Recognizing a helix and its neighboring loops on a Stentor UBC domain

A protein surface that mixes hydrocarbon with charge poses two problems at once. A partner must cover the nonpolar groups closely enough to displace water, yet leave the polar groups either solvated or paired. The site considered here, on a UBC core domain-containing protein from Stentor coeruleus, is such a surface, and the partner is a helical minibinder of 86 residues. All structures and binding effects described are computed, and none is measured in a laboratory.

The target sequence: MIIFKTKRESEHPLLSVASLRLKKDLDELSTRRFSANHANTSISTPYLEGIYIYIPIQFHIKPFNNSLYSNAVFSTSIKVSPGYPFKPPEIYVLNQVYHPNINIDTGAVNMKILQSQYWKGNFTINDIMHSFEILINEPDLVCIPDNEINKEMVNLYISDYKEFCCRVKMTMDGGVFYERYTFEYNYGQAFKRRRIRNEPCGCAKRSRLYEEYQEIRAQIEMKNE

The starting binder: MSLLERFIEQLEEEYEALLKEHEDNPEIQEALKRLYEESVSLMKEWFEEHSDGIDDDESESAIEEQLQDYVQIFVDNMEEIVEILQ

Predicted starting complex, target first:
Amino acid sequence: MIIFKTKRESEHPLLSVASLRLKKDLDELSTRRFSANHANTSISTPYLEGIYIYIPIQFHIKPFNNSLYSNAVFSTSIKVSPGYPFKPPEIYVLNQVYHPNINIDTGAVNMKILQSQYWKGNFTINDIMHSFEILINEPDLVCIPDNEINKEMVNLYISDYKEFCCRVKMTMDGGVFYERYTFEYNYGQAFKRRRIRNEPCGCAKRSRLYEEYQEIRAQIEMKNE
Amino acid sequence: MSLLERFIEQLEEEYEALLKEHEDNPEIQEALKRLYEESVSLMKEWFEEHSDGIDDDESESAIEEQLQDYVQIFVDNMEEIVEILQ
Repeated sequence: MIIFKTKRESEHPLLSVASLRLKKDLDELSTRRFSANHANTSISTPYLEGIYIYIPIQFHIKPFNNSLYSNAVFSTSIKVSPGYPFKPPEIYVLNQVYHPNINIDTGAVNMKILQSQYWKGNFTINDIMHSFEILINEPDLVCIPDNEINKEMVNLYISDYKEFCCRVKMTMDGGVFYERYTFEYNYGQAFKRRRIRNEPCGCAKRSRLYEEYQEIRAQIEMKNE
Repeated sequence: MSLLERFIEQLEEEYEALLKEHEDNPEIQEALKRLYEESVSLMKEWFEEHSDGIDDDESESAIEEQLQDYVQIFVDNMEEIVEILQ
């Protein structure tokens, strides 16, 4: 099986350490997957772009009692460098989601398993997918993206969990936050008709309060000139 | 013999066994050679990056365990390339 083709034939990229290891990892997924049973996953054909190999994976979060992200879709890309498995891959969520460990600007996922002090060469794509599946419903309050909005998410998660949950639900319904981040409807097809009621959901009230908070902060910053 | 040299020698033994087993197949020979050279280069680079803290039995044992895992990864890769090219 040829794992990947490149435009250049002067090298044997299909036979590199990284590509051979990825072939084994992906074969493992087809026969044996380590799943927390929180998501249905679909894996698209990996592709080479530049020196990196990209593995598109969609996570469809199963309905789950008290799961905040029930029925959400996380469209991910695992970015694998030529140094794999000695260097960890990176994982990005390509659709906009409100989650403490997913950088709201870049989509980069911060997980303990991917940090150099914890990464081991015998970890596989399967281990990364398993860890991500758990992370969605069990945020890591220490491994936080270097982003002020993600830090605010963690603060809300700790100090005002109801407000955190409201913002997750509001962003999954879709809308623009901070006049800048566009969230698409993200409940899958079965929940697209959620808004057929005449009354706004309670999350709309809390979203307005969040917007008012941001306006007050902006006014304070202007006065401190 | 240094710690790294012991594991490179272990890898070399497996490599030479595969070369001998497939000595009549030039395509396999070339692929194994390229993969072996890449594997050794990566193992040396990893060791250089992680060996500056070896100063007790626990840190040395941790490095040894990882080197053993990497040798197994490279042996598995060499066996896989043979399977692909047959």

On the target, a helix presents Val17 and Leu20 alongside the basic Arg21, Lys23 and Lys24. Nearby loops supply Leu15, Ser16, Pro85, Phe86, Gly121 and Asn122. The binder meets them with its second and third helices. Each step makes replacements in the incumbent, the best design so far, and is judged against it. Replaced residues always belong to the binder, and the partners they touch belong to the target.

In the first step, Arg34→Lys/Ile73→Phe/Asn77→His is predicted to lower binding greatly. Arg34 has no steady partner in the incumbent, while Ile73 rests against Pro85 and Asn77 against Leu20. The variant cannot be placed reliably on the target. Two new rings may crowd the interface, but no single replacement can be blamed.

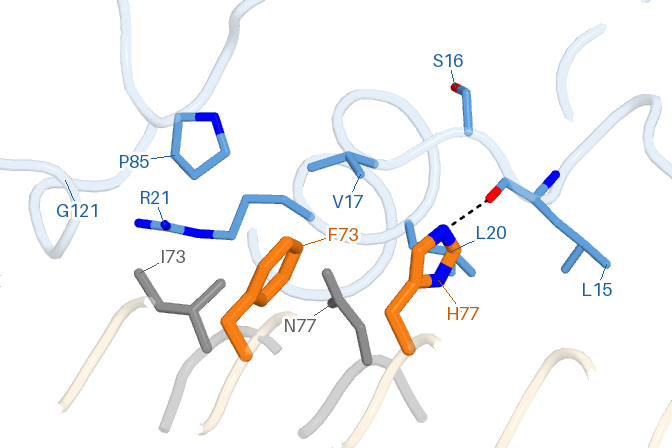
Ile73→Phe and Asn77→His near target Val17, Leu20, Arg21 and Pro85, with old side chains gray, new ones orange and target residues blue. Each close-up shows one of several predicted models, with close polar atoms joined by dashes; some don't hold up in repeat predictions, and the text doesn't count them.

Tyr70→Thr appears neutral for predicted binding. The tyrosine touches Phe86 and Gly121, whereas threonine reaches only Phe86, and binder Glu80 also loses its packing against target Lys23. A large ring is evidently dispensable at position 70, but the incumbent stays.

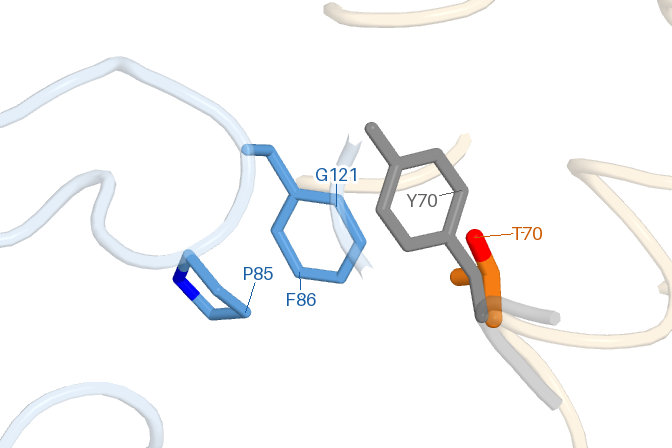
Tyr70→Thr beside target Pro85, Phe86 and Gly121.

When Pro26→Asp is modeled, the complex is essentially unaffected. Neither residue makes a lasting contact with the target, which probably explains the indifference. Proline is retained.

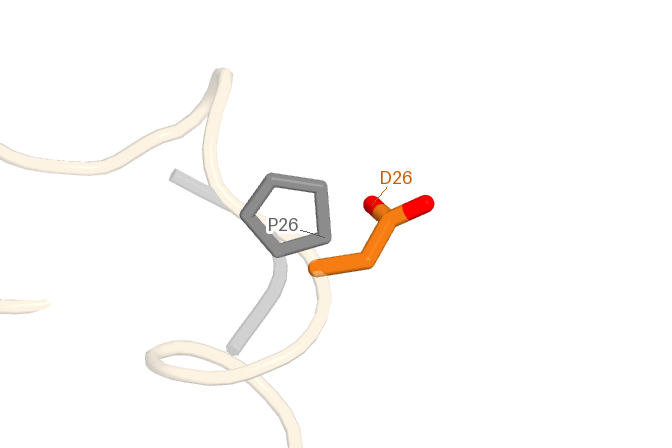
Pro26→Asp, with no target residue close enough to be drawn.

The next step, Ile84→Leu, gives a binder expected to be about as tight as the incumbent. Both isomers lie against Lys23, whose methylene chain offers a nonpolar surface, and moving the branch point seems to matter little. The replacement is not kept.

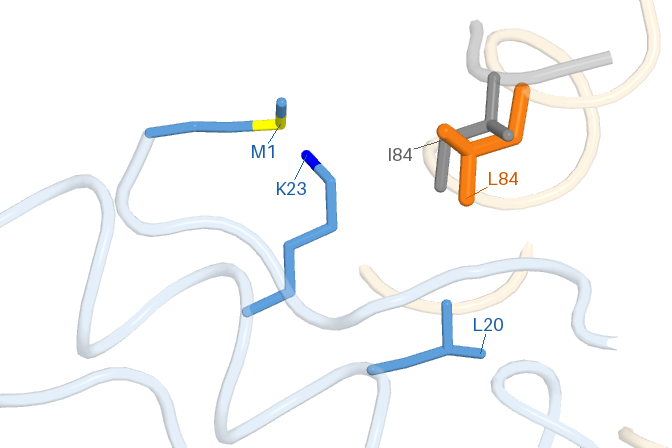
Ile84→Leu near target Met1, Leu20 and Lys23.

Here Glu38→Thr sharply lowers predicted binding. The glutamate lies along Ser16 and Val17 and hydrogen-bonds to the backbone of Val17. With threonine, no dependable arrangement of the complex emerges. A backbone group near the start of a helix often lacks an internal partner, and threonine is probably too short to supply one as glutamate does.

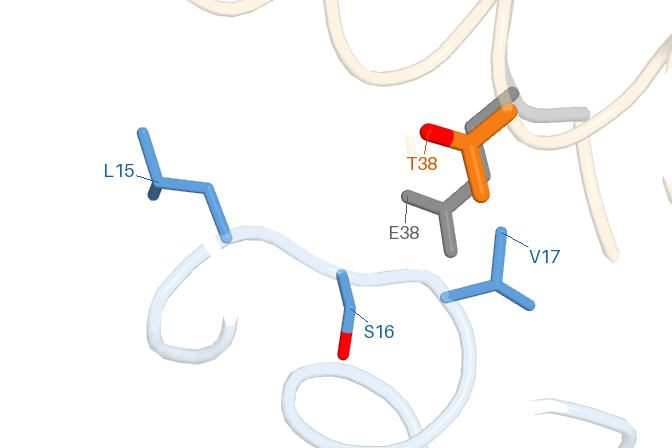
Glu38→Thr beside target Leu15, Ser16 and Val17.

Glu38→Ala/Leu42→Ile/Asn77→Arg looks very harmful in the prediction. It alters the hydrogen-bonding residue, the leucine that bridges Val17 and Phe86, and the asparagine against Leu20. The binding geometry becomes uncertain, and this step alone cannot apportion the damage.

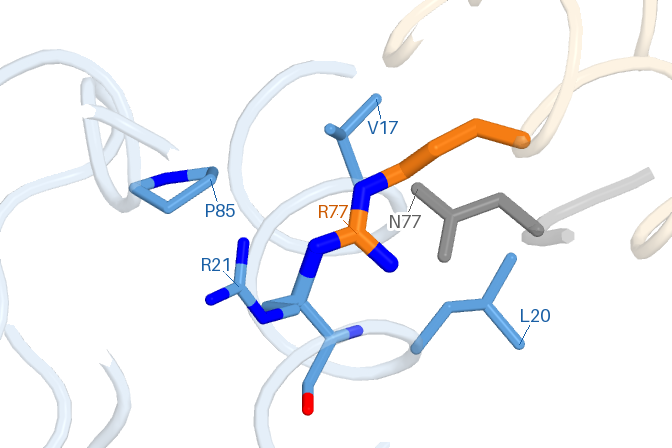
Asn77→Arg, one of this step's replacements, near target Val17, Leu20, Arg21 and Pro85.

Modeling Asp69→Leu leaves the stability of the complex about where it was. Aspartate only grazes Asn122, while leucine settles against both Gly121 and Asn122. Added contact with this polar loop brings no evident reward, so aspartate remains.

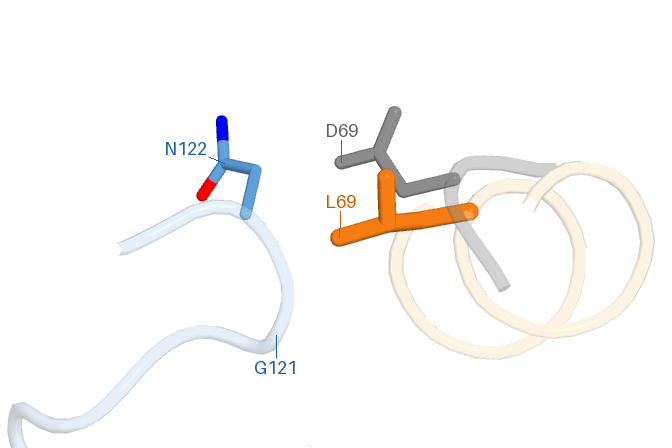
Asp69→Leu beside target Gly121 and Asn122.

Asn77→Arg, now evaluated alone, yields a binder predicted to be far looser than the incumbent. The asparagine sits against Leu20, and the arginine variant finds no convincing placement. A long cation is plausibly ill suited to a spot beside that leucine and close to target Arg21. This replacement could by itself account for the earlier loss that included it.

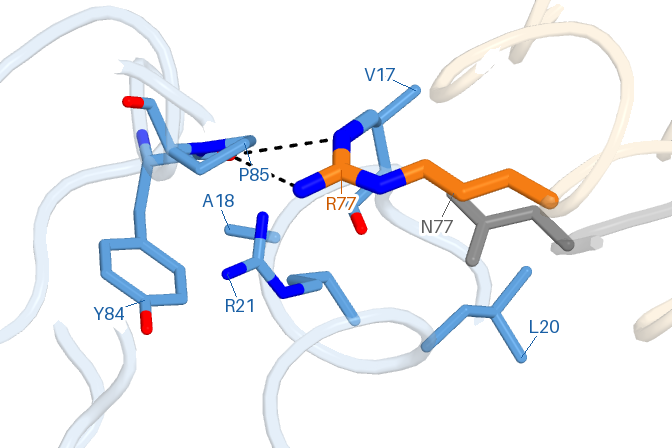
Asn77→Arg among target Val17, Leu20, Arg21 and Pro85.

Ile73→Met raises computed binding. Isoleucine touches only Pro85, whereas methionine spans Pro85 and Phe86, probably because its unbranched chain reaches farther and can bend along the rings. An unfavorable approach between binder Glu80 and target Asp27 also disappears. This design becomes the incumbent.

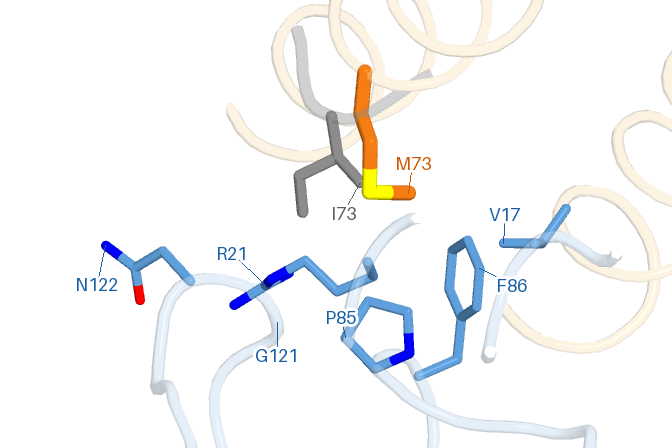
Ile73→Met with target Val17, Arg21, Pro85 and Phe86.

Leu35→Val/Tyr70→Phe/Glu80→Met also seems to help predicted binding. Valine only brushes Leu15, Ser16, Val17 and Leu20, where leucine pressed against the last two. Phenylalanine keeps the tyrosine's contacts with Phe86 and Gly121. Methionine exchanges a salt bridge to Lys23 for nonpolar contact with Leu20 and Lys23. Meanwhile binder Met73 gains contact with target Arg21, and binder Ile84 with target Lys23. Better burial of hydrocarbon may outweigh the lost ion pair, though the credit belongs to the set, and all three are carried forward.

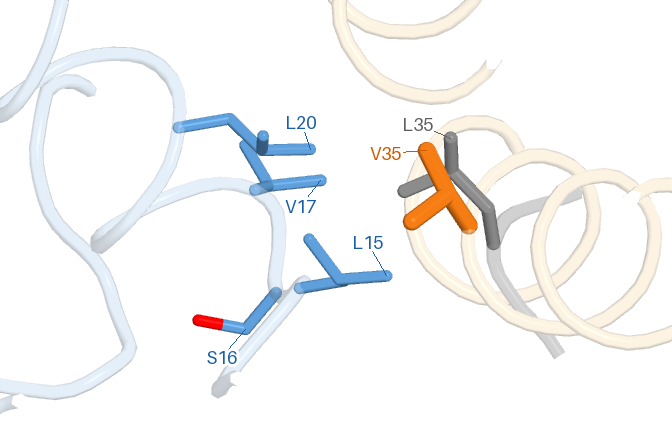
Leu35→Val near target Leu15, Ser16, Val17 and Leu20.

When Glu49→Lys/Phe70→Gln/Met80→Val is modeled, the complex is strongly destabilized. In the incumbent, Glu49 skirts Lys87, Phe70 meets Phe86 and Gly121, and Met80 covers Leu20 and Lys23. The variant has no trustworthy geometry. Charge repulsion and lost nonpolar cover are both possible causes, although the earlier tolerance of threonine at 70 cautions against blaming the missing ring alone.

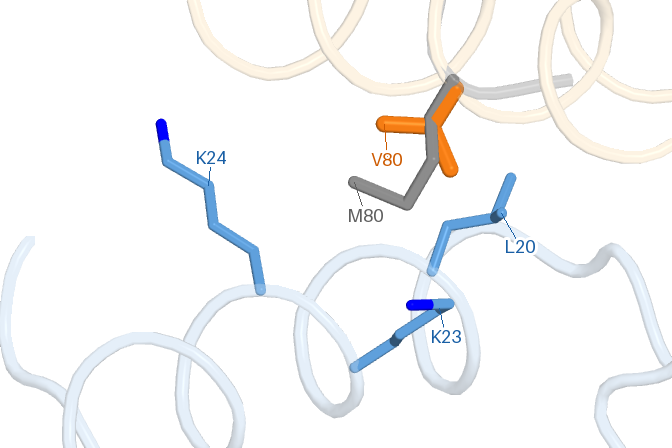
Met80→Val, laid onto the earlier design's pose, near target Leu20, Lys23 and Lys24.

Asp76→Tyr produces a much looser binder by prediction. Aspartate forms a salt bridge with Lys24, and tyrosine merely lies against the same lysine. The inference is that this position needs the charge pairing, for which a larger contact surface is a poor substitute.

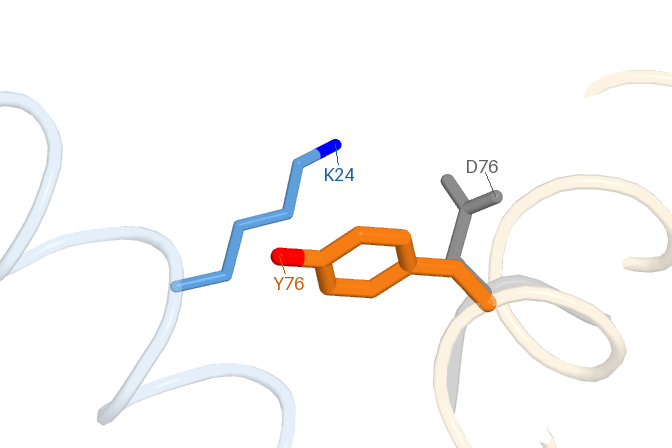
Asp76→Tyr beside target Lys24.

Here Ser39→Thr greatly raises predicted binding. Serine only just reaches Val17, and threonine lightly touches both Val17 and Phe86. Elsewhere, binder Asp69 gains contact with target Asn122 and binder Met73 with target Val17. Binder Glu38 loses its contact with target Ser16, and binder Phe74 those with target Val17 and Phe86. The added methyl group may reseat the helices, but these contacts do not explain so large a gain. Threonine joins the incumbent.

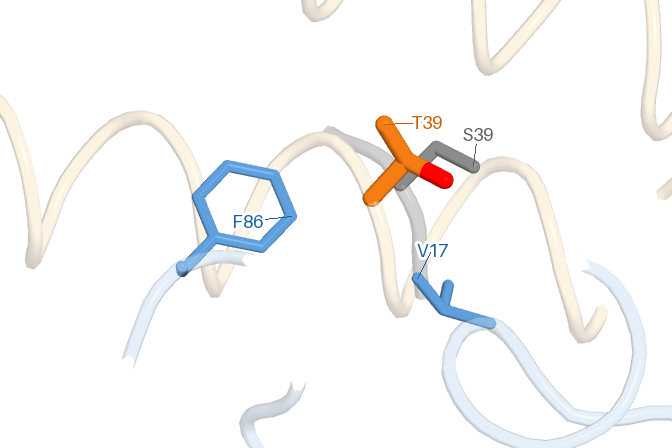
Ser39→Thr beside target Val17 and Phe86.

Glu38→Gly/Glu45→Lys/Glu49→Asp appears to hurt computed binding. The hydrogen bond from 38 to Val17 is gone, as are the glancing contacts of 45 and 49 with Lys87. The binder adopts a different pose, with Lys45 against Phe64, Gly38 just reaching Glu138 and Asp49 just reaching Asn37. The result fits an anchoring role for Glu38 without isolating it.

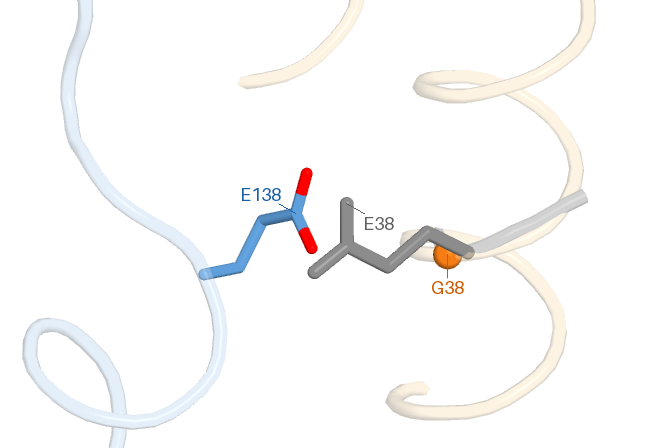
Glu38→Gly near target Glu138, with the old binder laid onto the new pose.

With Asp69→Tyr/Met73→Leu/Leu85→Phe, the modeled complex is about as stable as before. Tyrosine keeps the contact with Asn122, adds Gly121 and hydrogen-bonds to Arg21. Leucine at 73 holds Arg21, Pro85 and Phe86 but gives up Val17. Binder position 85 touches target Leu15 with either side chain. Gains and losses may cancel, and the incumbent stands.

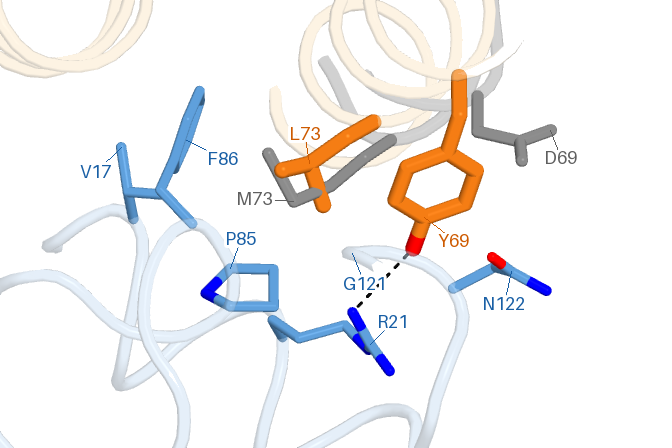
Met73→Leu and Asp69→Tyr among target Val17, Arg21, Pro85, Phe86, Gly121 and Asn122.

Asn77→Leu gives a binder predicted to be roughly as tight as the incumbent. Leucine extends the asparagine's contact with Leu20 to Val17 and Arg21. However, binder Val35, Asp69 and Met73 lose their contacts with target Leu20, Asn122 and Val17, respectively. The position seems to accept a moderate, uncharged side chain, with packing redistributed for no net gain. Asparagine stays.

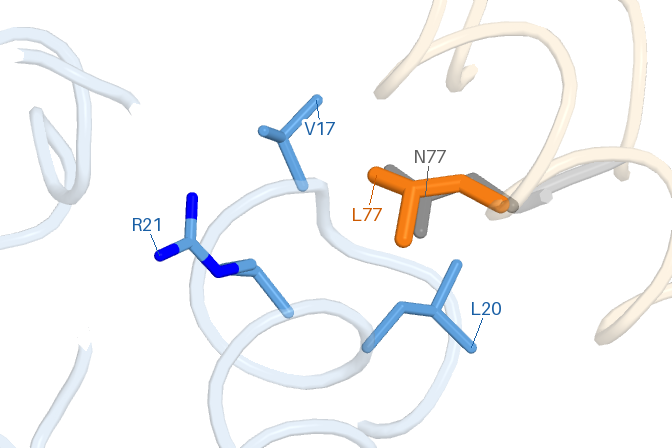
Asn77→Leu beside target Val17, Leu20 and Arg21.

The best design overall carries Leu35→Val/Ser39→Thr/Tyr70→Phe/Ile73→Met/Glu80→Met. It is predicted to bind far better than the starting design, and its interface is modeled with confidence.

Its sequence: MSLLERFIEQLEEEYEALLKEHEDNPEIQEALKRVYEETVSLMKEWFEEHSDGIDDDESESAIEEQLQDFVQMFVDNMEMIVEILQ

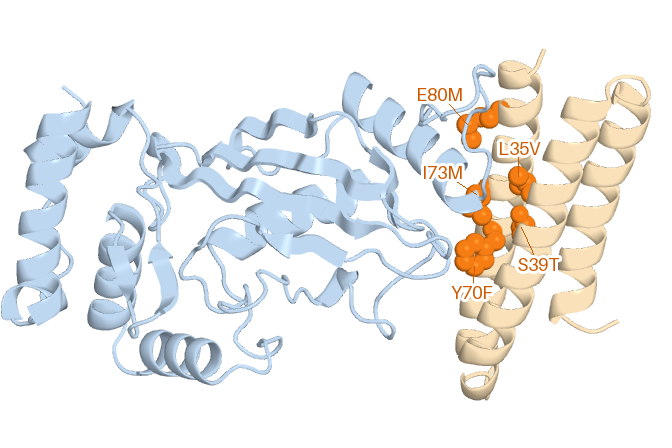
The whole final complex, with the target pale blue, the binder pale orange and the side chains that differ from the start as orange spheres.

The predictions favor a largely nonpolar cover for target Val17, Leu20, Pro85 and Phe86. Binder Leu42, Met43, Trp46 and Phe70 gather around target Phe86, while binder Val35, Asn77, Met80 and Ile81 surround target Leu20, and binder Leu85 meets target Leu15. Two single replacements are favored within this cover: a flexible methionine at binder position 73, which spans target Val17, Arg21, Pro85 and Phe86, and a small, branched threonine at 39. The support for Val35, Phe70 and Met80 is collective.

The predictions also favor keeping two acidic binder residues, Glu38 for the backbone of target Val17 and Asp76 for the charge of target Lys24. They argue against shortening the first, trading the second for an aromatic ring, or placing arginine at 77, where asparagine or leucine serves. Extra contact from binder position 69 brings no computed benefit, so added surface alone is a poor guide at this site.